Edits to a helical minibinder against cytidine deaminase

Target, cytidine deaminase: MDLLFQKAKEVSEKSYSPYSHFKVGSALKAASGTIYIGTNVENASYSLAQCAEGAAITAMVAGGDREISEILVYCDSGNVDLLCTPCGACRQKIREFATPQTKIYLSTKNGVQKTVTIEDLLPLSFGPENL

Starting binder, 84 residues: SPSEAERQARILIRMIRKDLDELERLIRDPNATTEEIISAVWRIHYYLDMLEFVLEVDPDEISEETKRQAREVIRRFEALEAQI

Backbone model:
Amino acid sequence: MDLLFQKAKEVSEKSYSPYSHFKVGSALKAASGTIYIGTNVENASYSLAQCAEGAAITAMVAGGDREISEILVYCDSGNVDLLCTPCGACRQKIREFATPQTKIYLSTKNGVQKTVTIEDLLPLSFGPENL
Amino acid sequence: SPSEAERQARILIRMIRKDLDELERLIRDPNATTEEIISAVWRIHYYLDMLEFVLEVDPDEISEETKRQAREVIRRFEALEAQI
Repeated sequence: MDLLFQKAKEVSEKSYSPYSHFKVGSALKAASGTIYIGTNVENASYSLAQCAEGAAITAMVAGGDREISEILVYCDSGNVDLLCTPCGACRQKIREFATPQTKIYLSTKNGVQKTVTIEDLLPLSFGPENL
Repeated sequence: SPSEAERQARILIRMIRKDLDELERLIRDPNATTEEIISAVWRIHYYLDMLEFVLEVDPDEISEETKRQAREVIRRFEALEAQI
């Protein structure tokens, strides 16, 4: 967890986030023990952006791994104390490669603030609001 | 006293409303730059993603009034985004 936090924080500084200025990083540990990282890449069109978690997953698959053991999301939300959370699309991307044991760590610059499992997120495969 | 989830939701709604007011002004301003509009849209998307997470993961921690306000800001953004 401390190593995942350090790697996610470090890669977040390389974020391409000229529009929101939210620097997001992600570090995941595959079931193999290999760590993969990703950061957000914004686009003028919101729908074309790549989230940090998705980038980390792409790196994992390219590295030959298919299963997430742990994944950490880090962001610095600036002057507001807000928890960085994966969007609906990123939650579905994580779900595709998760098991019931997969841990998802949600972080701010003050450290990990919330830990969830895919079981906590299973009802979120409904519609975006309340179905 | 309100839960942490309720506190987070209230902050997010306030931030979204501020950026919705700005976006509405920018859309009507012939001198607004494309970057200003894109930046406002991006901030609203980020805050809405966070708000939706709180509503979906901790729904019993959120008051019905706050849920109604959340639906209002979501609908308002959809309407404004359609104008872009």

The site is made mostly of target loops. The binder's first helix lies along target V80 to L83. Its second helix runs from target Y19, S20 and F22, past Y46, to T85, P86, R91 and L121. Nothing here is measured in a lab: every structure and every effect comes from a prediction model. Each variant is built on the baseline, the best design up to that point, and compared with it. Edits always name binder positions.

I74M leaves predicted binding essentially unchanged. The position is on the third helix, and neither isoleucine nor methionine keeps up a contact with the target. The starting design remains the baseline.

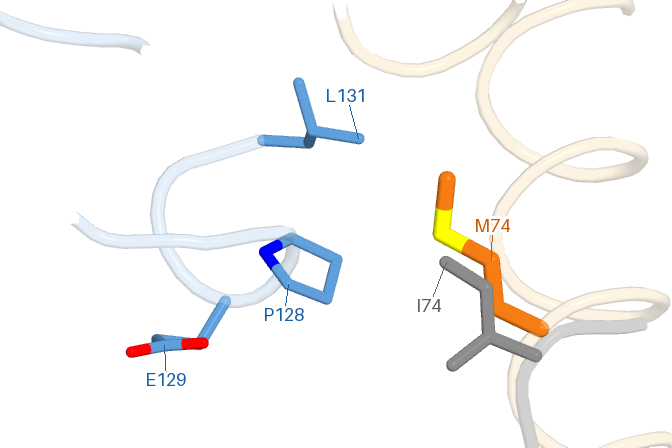
I74M near target P128, E129 and L131, with the old side chain gray, the new one orange and target residues blue. Each close-up shows one of several predicted models, with close polar atoms joined by dashes; a bond that most other predictions lack is treated as absent in the text.

E52L with V57P is predicted to weaken binding, and both are dropped. In the baseline's second helix, E52 has no lasting target contact and V57 rests against target L121. The model cannot place the variant reliably. Proline, lacking a backbone NH, may distort the helix, but its effect cannot be separated from that of the leucine.

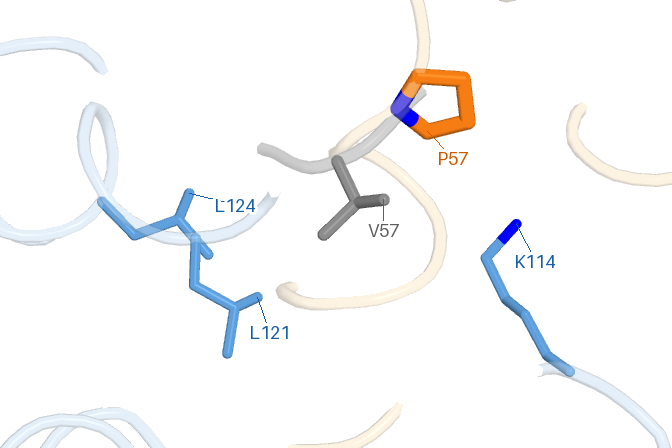
V57P laid onto the baseline's pose, with target K114, L121 and L124.

E56L ranks about level with the baseline and is not kept. On the second helix, a salt bridge to target R91 gives way to a nonpolar contact with target L121, while binder Q8 loses part of its hold on the target loop. Either the salt bridge contributes little or the new contacts offset the losses.

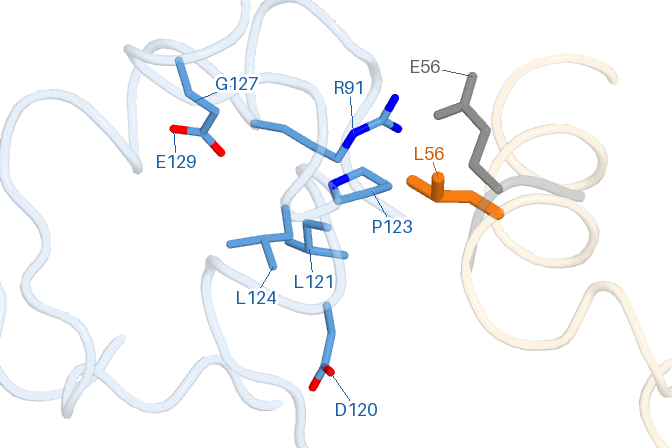
E56L with target R91, D120, L121 and L124.

E4Y with H45M is predicted to strengthen binding, and the pair becomes the baseline. E4, on the first helix, had no stable partner, whereas the tyrosine reaches target L83 and offers a broad ring to that hydrophobic side chain. Methionine lies against target Y46 as histidine did, and binder D49 now leans on that ring too. The new contact suggests a role for Y4, though this variant alone cannot divide the credit.

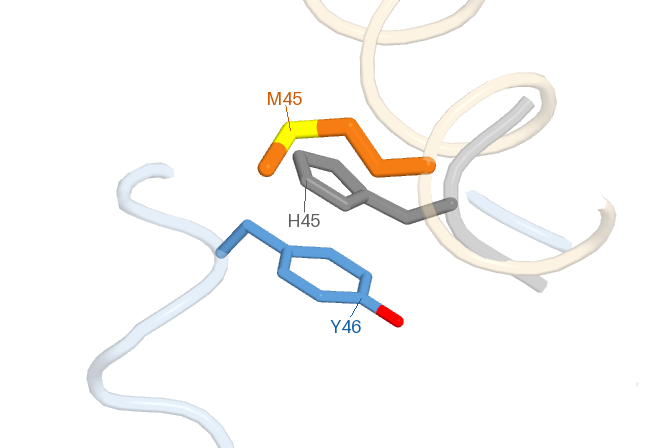
H45M beside target Y46.

W42L with M50I ranks far worse and is discarded. From the second helix, W42 spans target Y19, S20, E42, Y46 and A49 and hydrogen-bonds to the backbone of target N43. Leucine is smaller and has no side-chain donor, so it loses S20, A49 and the hydrogen bond. Position 50 meanwhile shifts from target F22 and C84 to L82 and L83. The poorly filled tryptophan pocket is a likely cause, but M50I may contribute.

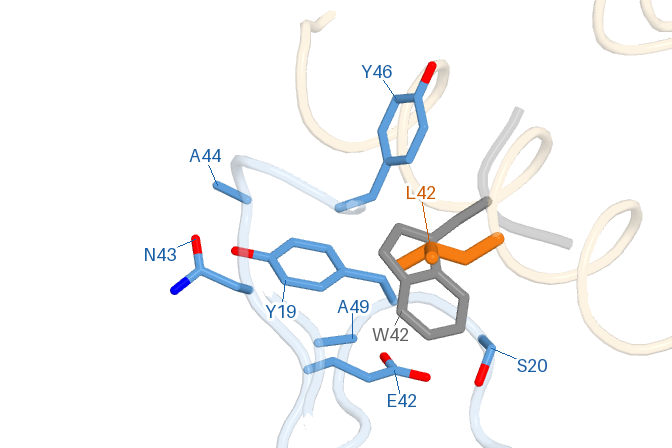
W42L with target Y19, S20, E42, N43, Y46 and A49.

The combination of I11F, M45I and V57T is much less likely to bind, by the model, and none is retained. Phenylalanine makes fuller contact with target L82, and isoleucine still meets target Y46. Threonine, however, only grazes target D120, where valine sat against both D120 and L121. Binder Q8 also loses its hydrogen bond to the backbone of target L83. These losses may matter, but no single edit can be blamed.

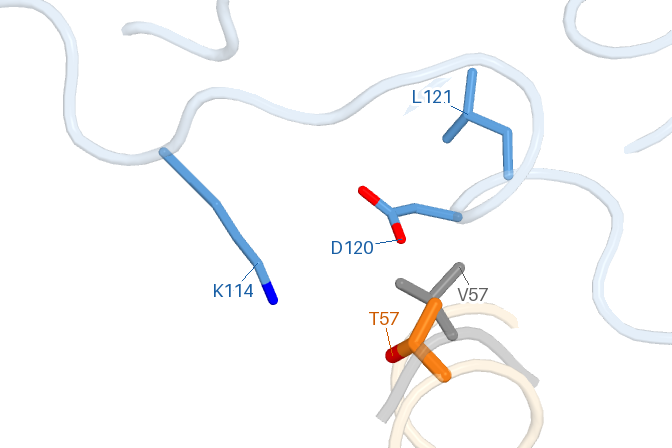
V57T with target K114, D120 and L121.

Y4E, which restores the original glutamate, reduces predicted binding, so tyrosine stays. The contact with target L83 disappears, and binder M50 comes away from target F22 and C84. Because this edit is made alone, it shows that Y4 contributes in the model, probably by covering a leucine that a charged side chain suits poorly.

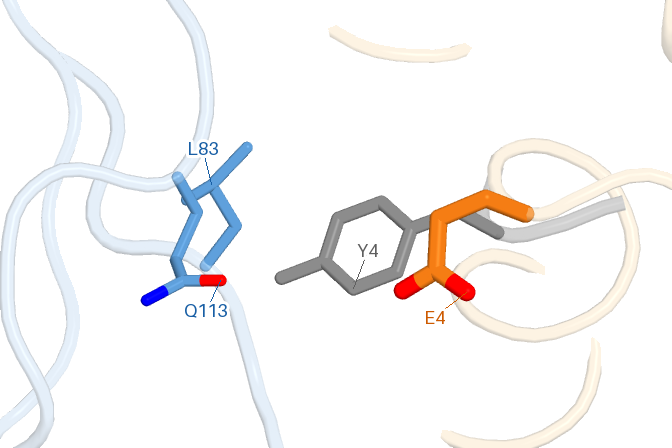
Y4E with target L83 and Q113.

With V54F, predicted binding is improved, and the edit joins the baseline. Valine at this second-helix position makes no persistent target contact, but the longer phenylalanine reaches target L83 and T85. Binder Y4 adds a contact with target Q113, and M50 adds one with target L82. The ring appears to fill a gap, so that both helices now cover L83.

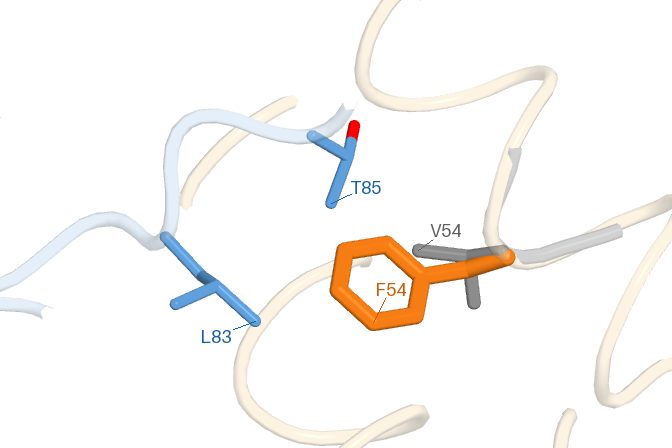
V54F with target L83 and T85.

Y4E, M45R and D60G together rank worse, and the baseline holds. Glutamate gives up target L83 and Q113 and brings a negative charge close to target D81, although binder R7 forms a salt bridge with that aspartate. Arginine keeps methionine's contacts with target Y46, and loop position 60 stays clear of the target. Losing Y4 could account for the result, so it says little about the other edits.

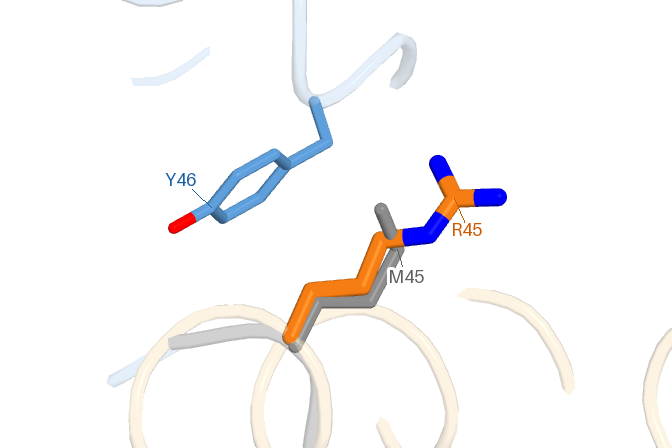
M45R beside target Y46.

E81R makes no appreciable difference to predicted binding and is left out. Neither side chain at this third-helix position engages the target, which probably explains why reversing the charge matters so little.

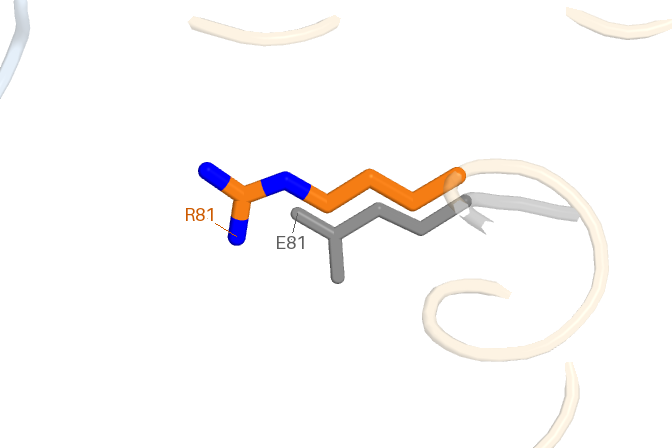
E81R, with no target residue close enough to be drawn.

S39W with W42R is predicted to weaken binding sharply, and the pair is rejected. S39 had only brushed target Y19. The new tryptophan, a helical turn earlier than the old one, takes over its pocket and its hydrogen bond to target N43, leaving arginine with only target Y46. The binder shifts, with M15 leaving target V80 and M45 leaving target Y46. The pocket seems to favor tryptophan, but filling it from here may put the rest of the helix out of register.

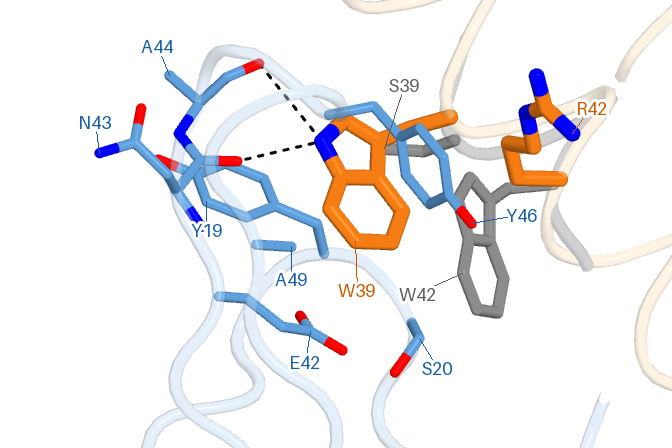
S39W and W42R, with the old binder laid onto the new pose, beside target Y19, S20, E42, N43 and Y46.

Predicted binding is about the same with Y47A, which is not adopted. Alanine gives up the contacts that this second-helix tyrosine makes with target F22 and L82. Binder M15 moves from target V80 to L82 and may partly compensate. The ring looks dispensable, despite its place in the interface.

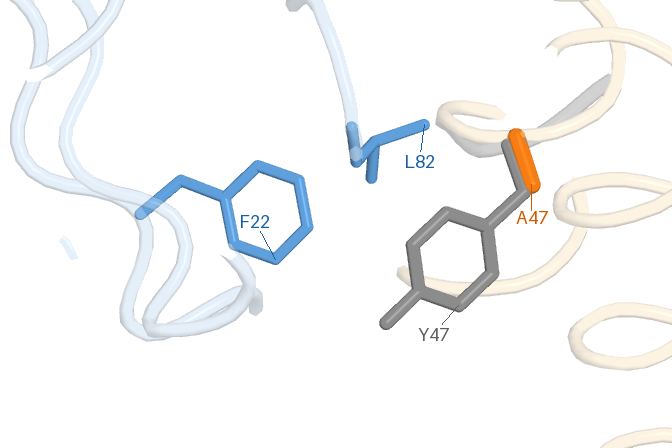
Y47A with target F22 and L82.

Y47V ranks worse, so the baseline is unaltered. Valine loses the same contacts as alanine, and their absence therefore cannot explain the drop. Here binder M50 also loses its backbone hydrogen bond to target T85, and D49 no longer leans on target Y46. One inference is that beta-branched valine suits the helix less well and unsettles its neighbors.

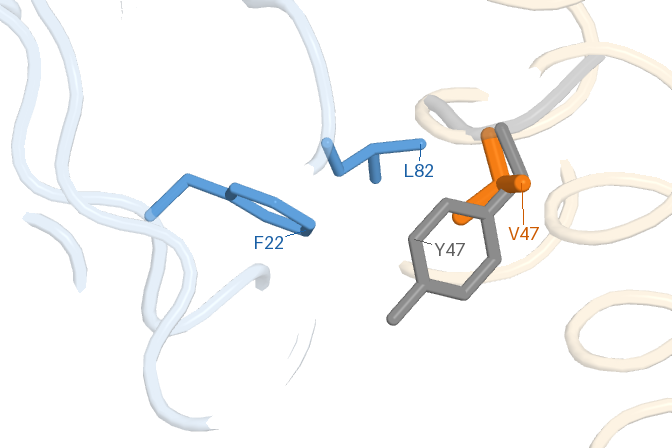
Y47V with target F22 and L82.

W42E greatly reduces predicted binding and is not kept. Glutamate touches only target Y46, leaving the rest of the pocket and the N43 hydrogen bond behind, and binder M45 also parts from target Y46. A small acidic side chain presumably cannot replace the indole's broad surface and NH donor, especially near the acidic target E42. This single edit gives direct evidence for W42, in line with the leucine and arginine variants.

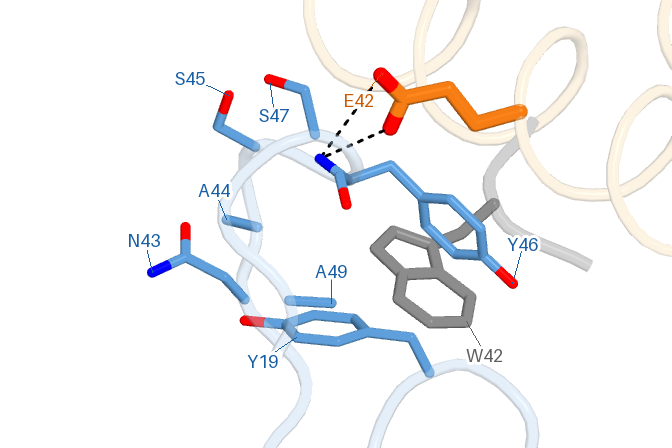
W42E with target Y19, N43, A44, Y46 and A49.

With I11L, Y46M and I74M, the design is more likely to bind, by the model, and all three enter the baseline. Leucine meets target L82 as isoleucine did, and methionine at 46 keeps the tyrosine's contacts with target S20, F22 and Y46. Binder I38 picks up target A44, but otherwise the contacts do little to explain the gain. I74M is still off the interface and had no clear effect alone, so a subtler fit at 11 or 46 is the likelier source.

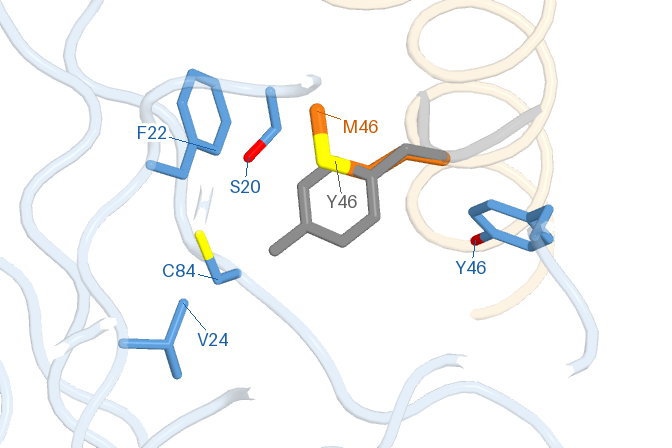
Y46M with target S20, F22, V24, Y46 and C84.

Predicted binding falls with Y4S, L11E and S39K, and all are set aside. Serine cannot reach target L83 or Q113, and binder F54 loses L83 as well. Glutamate still touches target L82 but puts a charge beside a leucine, while lysine lies along target Y19. Uncovering L83 fits the earlier results at position 4, though the other edits may add to the cost.

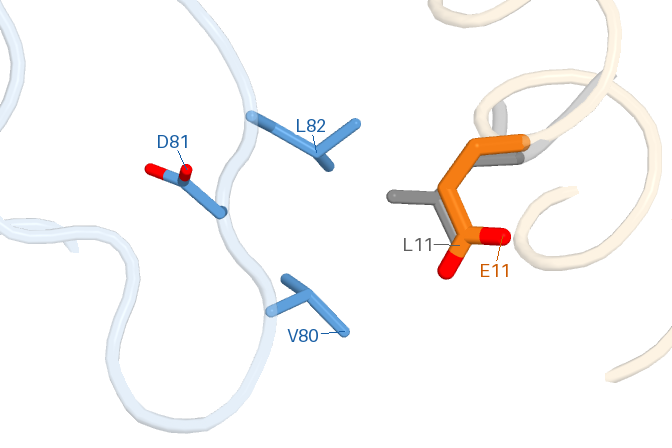
L11E with target V80, D81 and L82.

Q8K with Y47K ranks far below the baseline and is not carried forward. On the first helix, Q8 hydrogen-bonds to the backbone of target D81 and L83 and rests against L82. Lysine keeps the D81 bond and adds a salt bridge there, but loses L82 and L83. Glutamine's amide can both donate and accept hydrogen bonds, whereas lysine's amine only donates. K47 leaves target F22 and L82, and binder M50 loses its bond to target T85, as with valine. Either edit could be responsible.

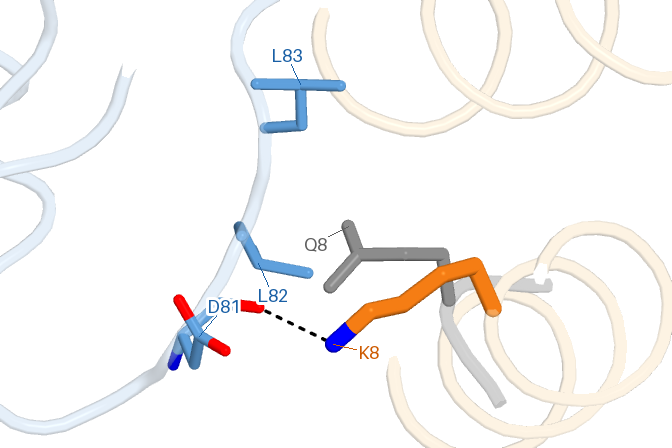
Q8K with target D81, L82 and L83.

M46P, Y47R and F53H are together predicted to weaken binding severely, and the baseline stands. The model finds no dependable pose, so only the old contacts are known. M46 and Y47 flank target F22, and F53 nestles among target T85, P86, R91, L106, K114 and L121. A mid-helix proline and more polar residues on the binding face are all plausible causes.

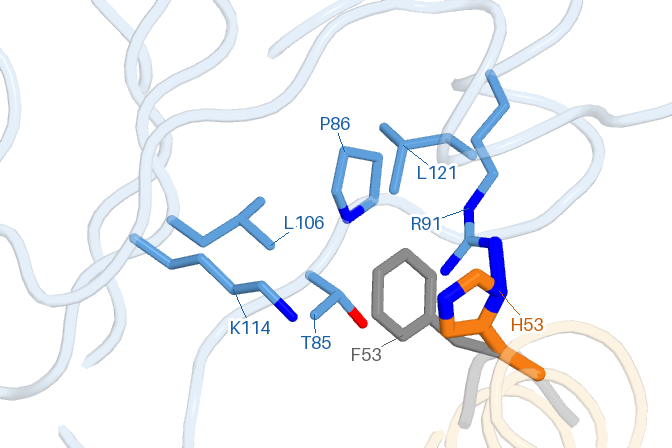
F53H with target T85, P86, R91, L106, K114 and L121.

The best design carries E4Y, I11L, H45M, Y46M, V54F and I74M. It ranks far better than the start, and its interface is predicted with confidence.

Final binder: SPSYAERQARLLIRMIRKDLDELERLIRDPNATTEEIISAVWRIMMYLDMLEFFLEVDPDEISEETKRQAREVMRRFEALEAQI

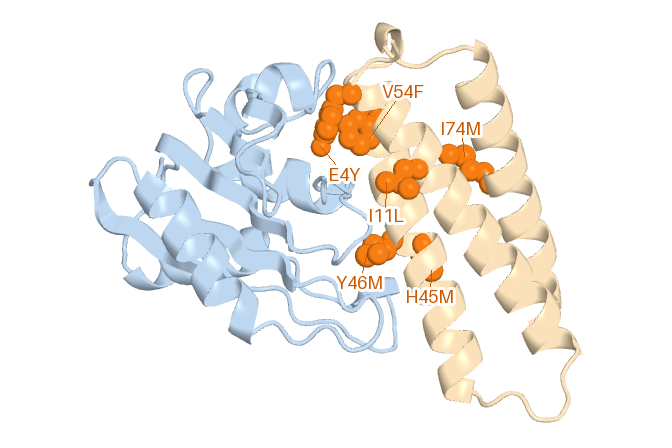
The whole final complex, with the target pale blue, the binder pale orange and the side chains that differ from the start as orange spheres.

For this target, the predictions favor tryptophan at binder position 42, filling the pocket between target Y19 and Y46 and bonding to the backbone of target N43. They also favor aromatic rings at binder positions 4 and 54 to cover target L83. With less certainty, since these were only changed alongside other edits, they support glutamine at 8 for the target's D81 to L83 backbone, leucine at 11 against target L82, methionines at 45, 46 and 50 around target Y46 and F22, and phenylalanine at 53 beside target L121.

Binder position 47 accepts tyrosine or alanine, position 56 accepts glutamate or leucine, and the single edits on the third helix make little difference. The predictions argue against replacing or moving W42, small or acidic residues at 4, valine at 47 and, more tentatively, lysines at 8 and 47 or proline in the second helix.